The target is an SsgA family sporulation/cell division regulator from Nonomuraea.

Target sequence: MAATDLLARYTPLPVEDMATGDILAGELVYGPGTDPDRVIVLLPGRAPLLVAHADLAGCLTRTVRAELDGGLRLTMFPQAGGVSVVWELSQLSPDGERETVLLVRVGTGWLLPYLSAAANVAPEGVELPVADWDAEAARFFGGHQ

Starting antibody Fv, numbered sequentially along each chain: VH: QVQLQESGPGLVKPSETLSLTCTVSGFSVSSHNWHWVRQAPGKGLEWLGVIYKGGFTIYNTPFTSRLTISVDTSKNQFSLKLSSVTAADTAVYYCARRNRLALDHWGQGTLVTVSS VL: EIVLTQSPDFQSVTPKEKVTITCRASQSVRNLLHWYQQKPDQSPKLLIKHASTLESGIPSRFSGSGSGTDFTLTINSLEAEDAATYYCQQSFSDLYTFGQGTKLEIK

Folding the sequences together gives this model.
């Protein structure tokens, strides 16, 4: 299937669960023939999240609030120094209160390889930052792979 | 039992580099993230920085140009270097282990005095 | 920078009484707020992590509560060995910060 081939591109995304300190084995998945503006974010034990590329790129420098399917909101907070981003997944409870369901720390060194790879196959007009991937990956979280 | 022990010179001259080592016992230095915190006499705690597993570092903003934290896995140690010191850098220096985002083990602390 | 403001700065208290120390954050730190005890001439010691989880080996007279910006450390039935300075600390930011400390003395 062309759709299966479209999901053949992915990068590891280790994340630190801020409630436990455990490292979760996430992934970013992108296919050229799928929605060209979105990436699939896979986190263990959760349904796939569809996140706009613009939001993923934007979270490197500014707080981004993304409304997702199923009443979920992903808020992404870049940290001082520009080396990590906190991702907060929240939902509205039946009482109308917003409840955090996941809080993770993500290294920008793991986001940059995906964003660079997506630029090589990205739709026309998308600009992505360029980084020294080996230096970024080696410096962030170290053995959190 | 995890134990942390700071070591290094207790007296450093102004403009020189303060250098401290934390020796880790009971756990591998490569299994956790490690912090430095200091406390000027009679003052509160000041966070200096952290080294993550595999060598990634984050330093508190006032120290980004002067501070280096590093790991020596063969000696099971991590260390701190603070360059261009002044009297304001006189403090007790603590090393600490991160666990579940809190600092659950601390060394005994070592006083470093910056004086000519 | 996330500023943590403790109250009070100093408190003289009677043994066996309840003591309450507060910590206010300049922005939400969720539940990523931790409490430390530092006795004179000693290293800080972790008491409570994640706002309310008591660290192993800490007496049950210590408790923590709060979330977001407002947090409380409570000591029920204060004992003489609880004379110390208490600090809150947040780990929501990559740049950890401490409160200014609250010194407790026993009458």
């Amino acid at each position: 299937m062309a759709a299966t081939d479209l999901l053949a591109r992915y990068t590891p995304l280790p994340v630190e669960d801020m409630a436990t300190g455990d490292i979760l084995a996430g992934e970013l998945v992108y296919g050229p023939g799928t929605d060209p503006d979105r990436v699939i974010v896979l986190l263990p034990g959760r349904a796939p999240l569809l996140v706009a590329h613009a939001d993923l790129a934007g979270c490197l420098t500014r707080t981004v609030r993304a409304e997702l399917d199923g009443g979920l909101r992903l808020t992404m907070f870049p940290q001082a120094g520009g080396v990590s981003v906190v991702w907060e997944l929240s939902q509205l409870s039946p009482d109308g209160e917003r409840e955090t369901v996941l809080l993770v720390r993500v290294g920008t060194g793991w986001l940059l390889p995906y964003l660079s790879a997506a630029a090589n196959v990205a739709p026309e007009g998308v600009e992505l930052p360029v980084a020294d991937w080996d230096a970024e990956a080696a410096r962030f979280f170290g053995g959190h792979q | 039992q995890v134990q942390l022990q700071e070591s290094g010179p207790g007296l450093v001259k102004p403009s020189e580099t303060l250098s401290l080592t934390c020796t880790v016992s009971g756990f591998s230095v490569s299994s956790h993230n490690w912090h430095w915190v200091r406390q000027a006499p009679g003052k509160g705690l000041e966070w200096l920085g952290v080294i993550y597993k595999g060598g990634f570092t984050i330093y508190n903003t006032p120290f980004t140009s002067r501070l280096t934290i590093s790991v020596d896995t063969s000696k099971n140690q991590f260390s701190l270097k603070l360059s261009s010191v002044t009297a304001a850098d006189t403090a007790v220096y603590y090393c600490a282990r991160r666990n579940r985002l809190a600092l659950d083990h601390w060394g005994q602390g070592t006083l470093v005095t910056v004086s000519s | 920078e996330i500023v943590l403001t403790q109250s009070p700065d100093f408190q003289s208290v009677t043994p066996k009484e309840k003591v309450t120390i507060t910590c206010r954050a300049s922005q939400s730190v969720r539940n990523l707020l931790h409490w430390y005890q530092q006795k004179p001439d000693q290293s800080p010691k972790l008491l409570i992590k994640h706002a309310s989880t008591l660290e192993s080996g800490i007496p049950s007279r210590f408790s923590g509560s709060g979330s977001g910006t407002d947090f409380t450390l409570t000591i029920n039935s204060l004992e003489a060995e609880d004379a110390a300075t208490y600090y809150c600390q947040q780990s929501f930011s990559d740049l950890y910060t401490f409160g200014q400390g609250t010194k407790l003395e026993i009458k």

All structures and binding effects described here are computed predictions, not measurements.

Q: Round 1 makes heavy-chain R98Y and light-chain R30H. Is predicted binding stronger or weaker than at the start?

A: Weaker, so the starting design stays. Heavy-chain R98 in CDR-H3 forms a salt bridge with target E16, and light-chain R30 in CDR-L1 forms one with target E88. Giving up both charge pairs may be the cost, but the variant has no reliable modelled pose to confirm it.

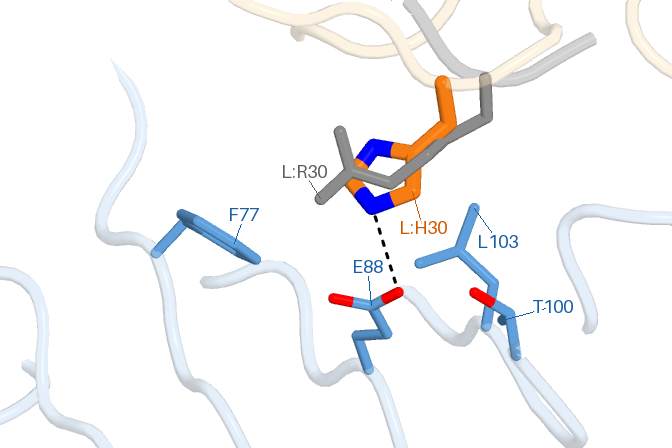
Light-chain R30H near target F77, E88 and L103, with the old side chain gray, the new one orange and target residues blue. Each close-up shows one of several predicted models, with close polar atoms joined by dashes; a bond that most other predictions lack is treated as absent in the text.

Q: If we introduce heavy-chain F56Y/L101I in round 2, should we expect the binder to improve?

A: No, expect a decline, and neither mutation is kept. Heavy-chain F56 in CDR-H2 rests against target V83, R139 and F140, while L101 in CDR-H3 meets target M18. An added hydroxyl or an earlier branch in the side chain could disturb these largely nonpolar contacts, though where the new residues sit is uncertain.

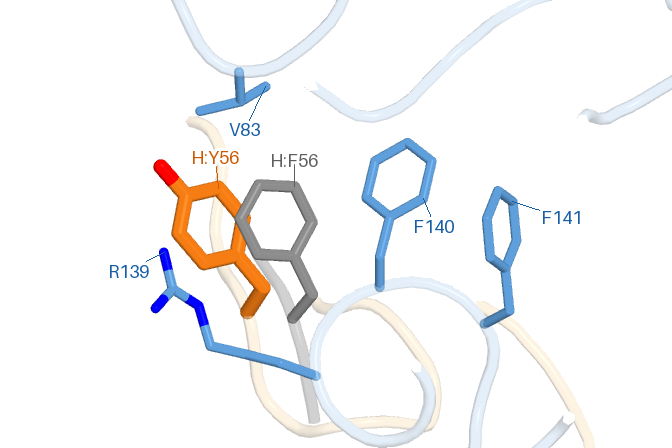
Heavy-chain F56Y beside target V83, R139, F140 and F141.

Q: Relative to the best design so far, would light-chain R30H/S93D in round 3 be expected to raise or lower binding?

A: Raise it, most likely, and both mutations carry forward. Light-chain H30 trades the salt bridge with target E88 for a hydrogen bond and adds packing against target F77 and L103. In CDR-L3, S93 only grazes target Q79 and R105, whereas D93 hydrogen-bonds to the backbone of target A80. Either change could supply the gain.

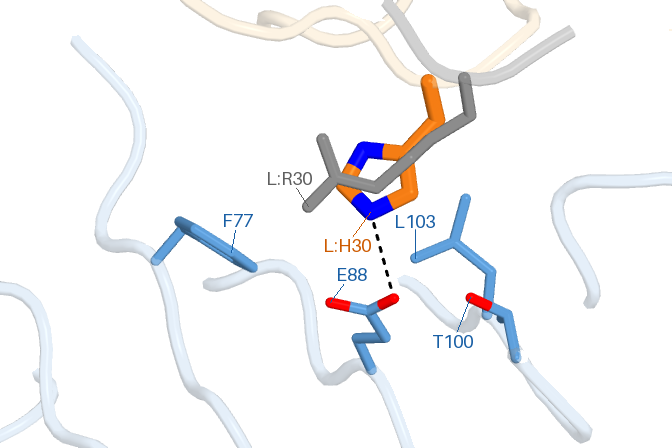
Light-chain R30H among target F77, E88 and L103.

Q: True or false: in round 4, heavy-chain I58N with light-chain L32V would outperform the best design so far.

A: False, it is predicted to bind far worse and is dropped. Heavy-chain I58 in CDR-H2 lies against target V83, and light-chain L32 in CDR-L1 against target M18. The variant cannot be placed with confidence, but a polar asparagine and a shorter valine plausibly cover these hydrophobic residues less well.

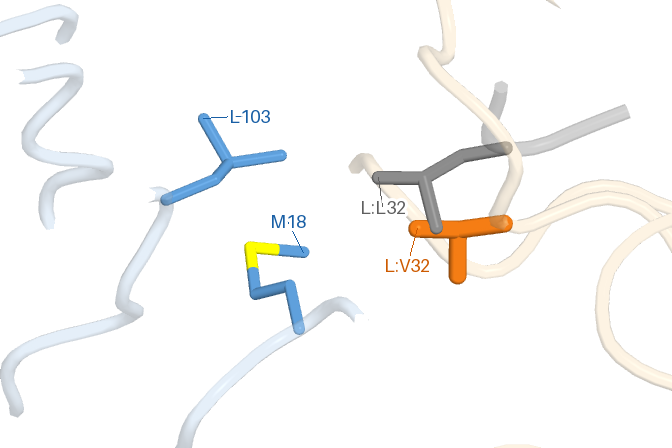
Light-chain L32V near target M18 and L103.

Q: Which word fits the predicted binding of heavy-chain K53R/F56D in round 5: stronger or weaker?

A: Weaker, by a wide margin, so both are discarded. In CDR-H2, K53 contacts target G142, and F56 covers target V83 and F140. Arginine preserves the positive charge, while aspartate replaces an aromatic ring with a small charged group. That makes F56D the likelier culprit, although the mutations are not separated and the new pose is unresolved.

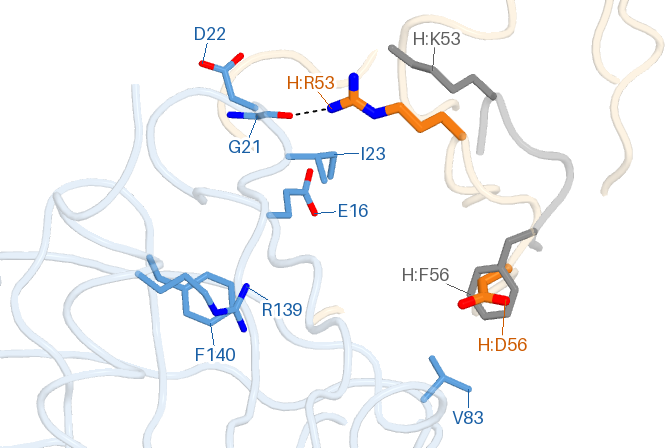
Heavy-chain K53R/F56D with target E16, D22, V83, R139 and F140.

Q: If round 6 introduces heavy-chain I58L alone, should we expect an improvement?

A: No, expect a steep decline, and isoleucine stays. Heavy-chain I58 touches target V83, and leucine offers the same nonpolar bulk with different branching. With no dependable pose for the variant, the contacts do not explain so large a loss.

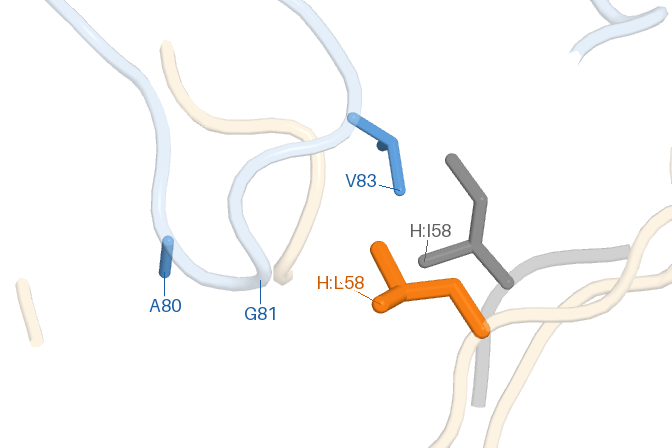
Heavy-chain I58L near target A80, G81 and V83.

Q: In round 7, would heavy-chain R98Y with light-chain N31S be expected to raise or lower binding?

A: Raise it, most likely, and both are kept. Heavy-chain Y98 holds target E16 through a hydrogen bond in place of a salt bridge. Nearby in CDR-H3, R100 gains a salt bridge with target D22, and L101 settles against target T20 and G21. Light-chain position 31 in CDR-L1 makes no lasting contact before or after. A better-seated CDR-H3 may explain the gain, but R98Y also appears in the losing pair of round 1, so the accompanying mutations seem to matter.

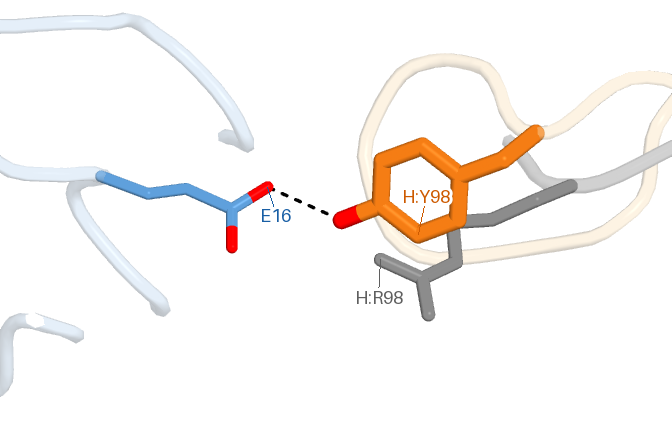
Heavy-chain R98Y beside target E16.

Q: True or false: light-chain D94N/L95N in round 8 would outperform the best design so far.

A: False, predicted binding falls sharply and the pair is rejected. In CDR-L3, D94 lies against target Q79 and G81 and hydrogen-bonds to target S84 and the G81 backbone. Light-chain L95 covers target A80 and G81. The variant's placement is unclear, but losing both the carboxylate and the nonpolar side chain probably loosens the hold on this target loop.

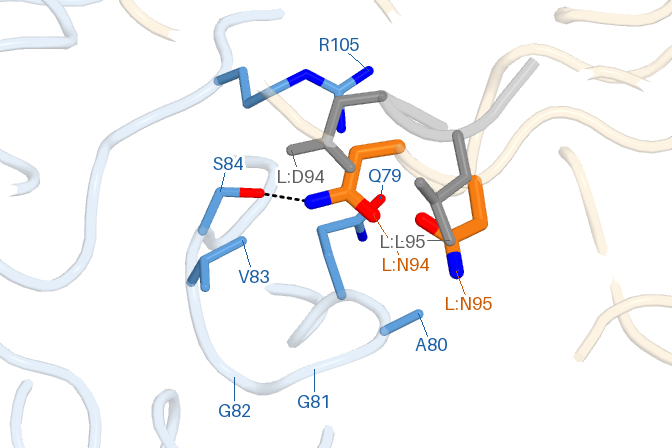
Light-chain D94N/L95N along target Q79 to S84, with target R105.

Q: Round 9 makes heavy-chain G54D/R100K. Is modelled binding stronger or weaker?

A: Stronger, and this becomes the best design so far. Heavy-chain K100 keeps the salt bridge with target D22 and packs against target G21, where arginine hydrogen-bonds to the target T20 backbone. In CDR-H2, position 54 goes from no stable contact to brushing target H144, and Y52 gains contact with target V83. The benefit may come from a closer fit, and neither mutation can claim it alone.

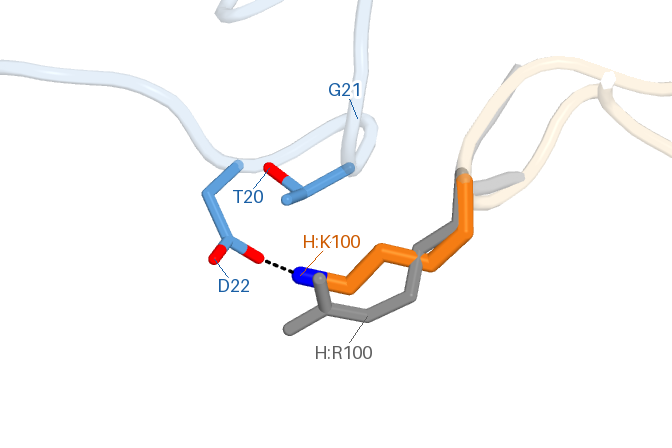
Heavy-chain R100K near target T20, G21 and D22, with the old binder laid onto the new pose.

Q: If we introduce heavy-chain S30L/G55N in round 10, should the binder improve?

A: No, expect no meaningful change, so neither is adopted. These positions, in CDR-H1 and CDR-H2 respectively, have no persistent contact in either form. Heavy-chain L101 picks up target A19, while light-chain D94 loses a hydrogen bond to the target S84 backbone, shifts that may cancel out.

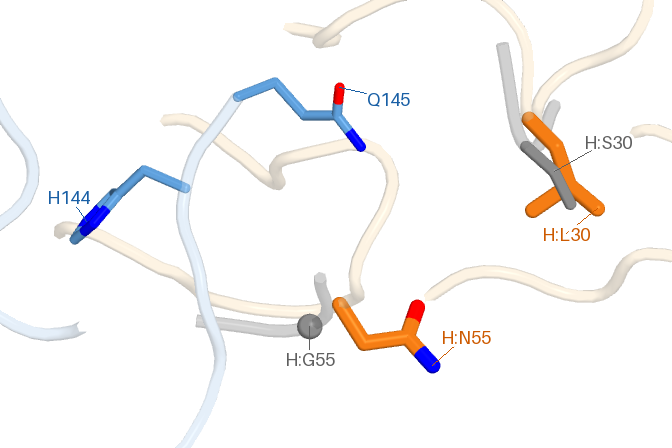
Heavy-chain S30L/G55N with target H144 and Q145.

Q: Would round 11, heavy-chain Y98N with light-chain L32I, be expected to raise or lower binding?

A: Lower it, most likely, and both are set aside. Heavy-chain N98 loses the hydrogen bond to target E16, presumably because it is too short, and light-chain I32 touches target L103 instead of M18. Heavy-chain K100 also lets go of target G21 and D22. New packing by heavy-chain F56 on target V83 and light-chain H30 on target F77 apparently cannot compensate.

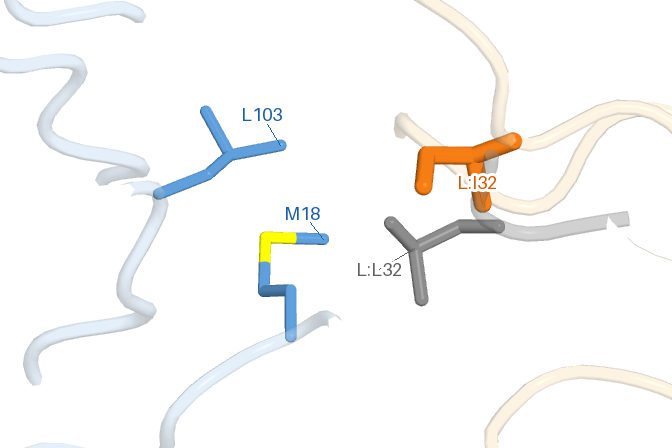
Light-chain L32I near target M18 and L103.

Q: True or false: heavy-chain N33Y in round 12 would outperform the best design so far.

A: False, it is predicted to fall far behind, so asparagine stays. N33 in CDR-H1 has no steady partner, and tyrosine only skims target F140. Meanwhile heavy-chain Y52, K100 and L101 lose their packing against target V83, G21 and T20, respectively. The bulky ring seems to displace neighbouring loops while offering little itself.

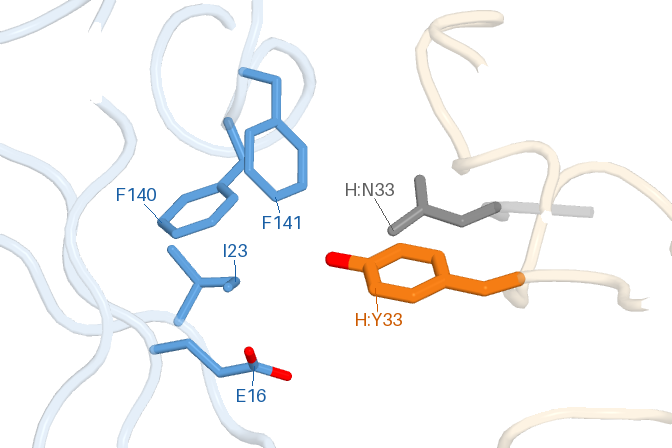
Heavy-chain N33Y with target E16, I23, F140 and F141.

Q: Round 13 tries heavy-chain I58L on the best design so far. Is predicted binding stronger or weaker?

A: Stronger, and the mutation carries forward. Heavy-chain L58 retains the contact with target V83 and also reaches target G81. Heavy-chain F56 and light-chain D94 close in on target V83 too, and D94 gains a salt bridge with target R105 while losing its hydrogen bond to the target G81 backbone. The same mutation fares badly in round 6, which suggests that the changes kept from rounds 7 and 9 create a setting where leucine fits.

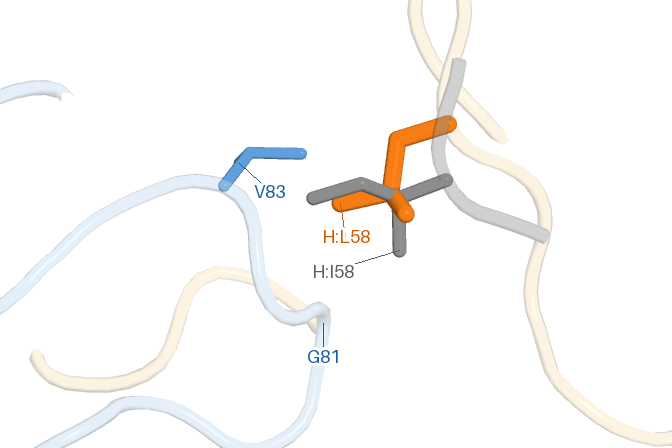
Heavy-chain I58L beside target G81 and V83.

Q: If we introduce light-chain F92Y in round 14, should we expect the binder to improve?

A: No, expect a large decline, and phenylalanine remains. F92 in CDR-L3 nestles against target F77 and V86. Tyrosine keeps target F77 and the backbone hydrogen bond to target R105, but leaves V86 for M18. Despite new hydrogen bonds to target Q79 and G81, light-chain H30 loses its hydrogen bond to target E88, and light-chain D94 its salt bridge with target R105. The hydroxyl probably suits this hydrophobic patch poorly and shifts the loop.

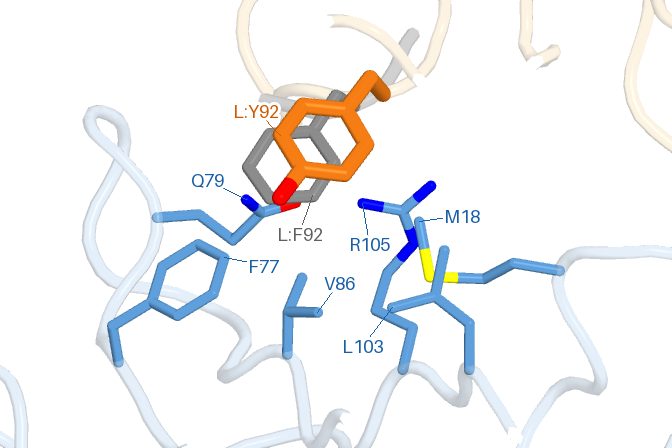
Light-chain F92Y among target M18, F77, Q79, V86 and R105.

Q: In round 15, would heavy-chain Y52F with light-chain D94L be expected to raise or lower binding?

A: Lower it greatly, most likely, so neither is kept. Light-chain D94 hydrogen-bonds to the target backbone at G82, V83 and S84 and to the S84 side chain, and pairs with target R105. Leucine can do none of this and merely leans on R105. Heavy-chain position 52 loses only a faint touch on target V83, so D94L is the likelier cause, though it is not tested alone.

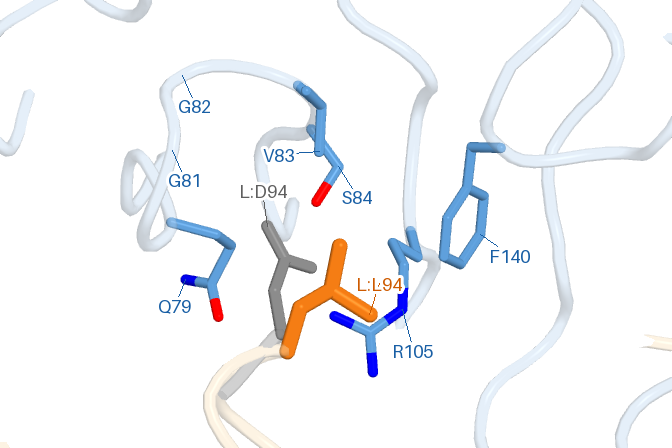
Light-chain D94L near target G82, V83, S84 and R105.

Q: Which design is best overall?

A: The one from round 13, carrying heavy-chain G54D/I58L/R98Y/R100K and light-chain R30H/N31S/S93D. It is predicted to bind far better than the start, with a confidently modelled interface.

Final sequence: VH: QVQLQESGPGLVKPSETLSLTCTVSGFSVSSHNWHWVRQAPGKGLEWLGVIYKDGFTLYNTPFTSRLTISVDTSKNQFSLKLSSVTAADTAVYYCARYNKLALDHWGQGTLVTVSS VL: EIVLTQSPDFQSVTPKEKVTITCRASQSVHSLLHWYQQKPDQSPKLLIKHASTLESGIPSRFSGSGSGTDFTLTINSLEAEDAATYYCQQSFDDLYTFGQGTKLEIK

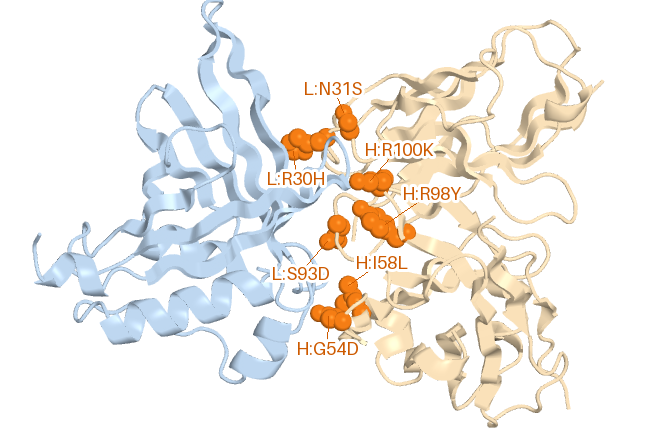
The whole final complex, with the target pale blue, the binder pale orange and side chains that differ from the start as orange spheres.

Q: What does this target want from a binder?

A: On the light chain, the predictions favor aspartates at 93 and 94 to hydrogen-bond along target A80 to S84, with D94 also pairing with target R105. They favor nonpolar F92 against target F77 and V86, L95 against target A80 and G81, and L32 against target M18, plus a hydrogen-bonding H30 at target E88.

On the heavy chain, they favor hydrophobic F56 and L58 around target V83, L101 along target M18 to G21, Y98 reaching target E16, and a positive charge at 100 facing target D22.

They disfavor a hydroxyl on light-chain F92, a bulky ring at heavy-chain 33 and, judging from paired mutations, loss of the light-chain D94 carboxylate or polar replacements at hydrophobic contacts. Even the choice between isoleucine and leucine at heavy-chain 58 depends on the rest of the design.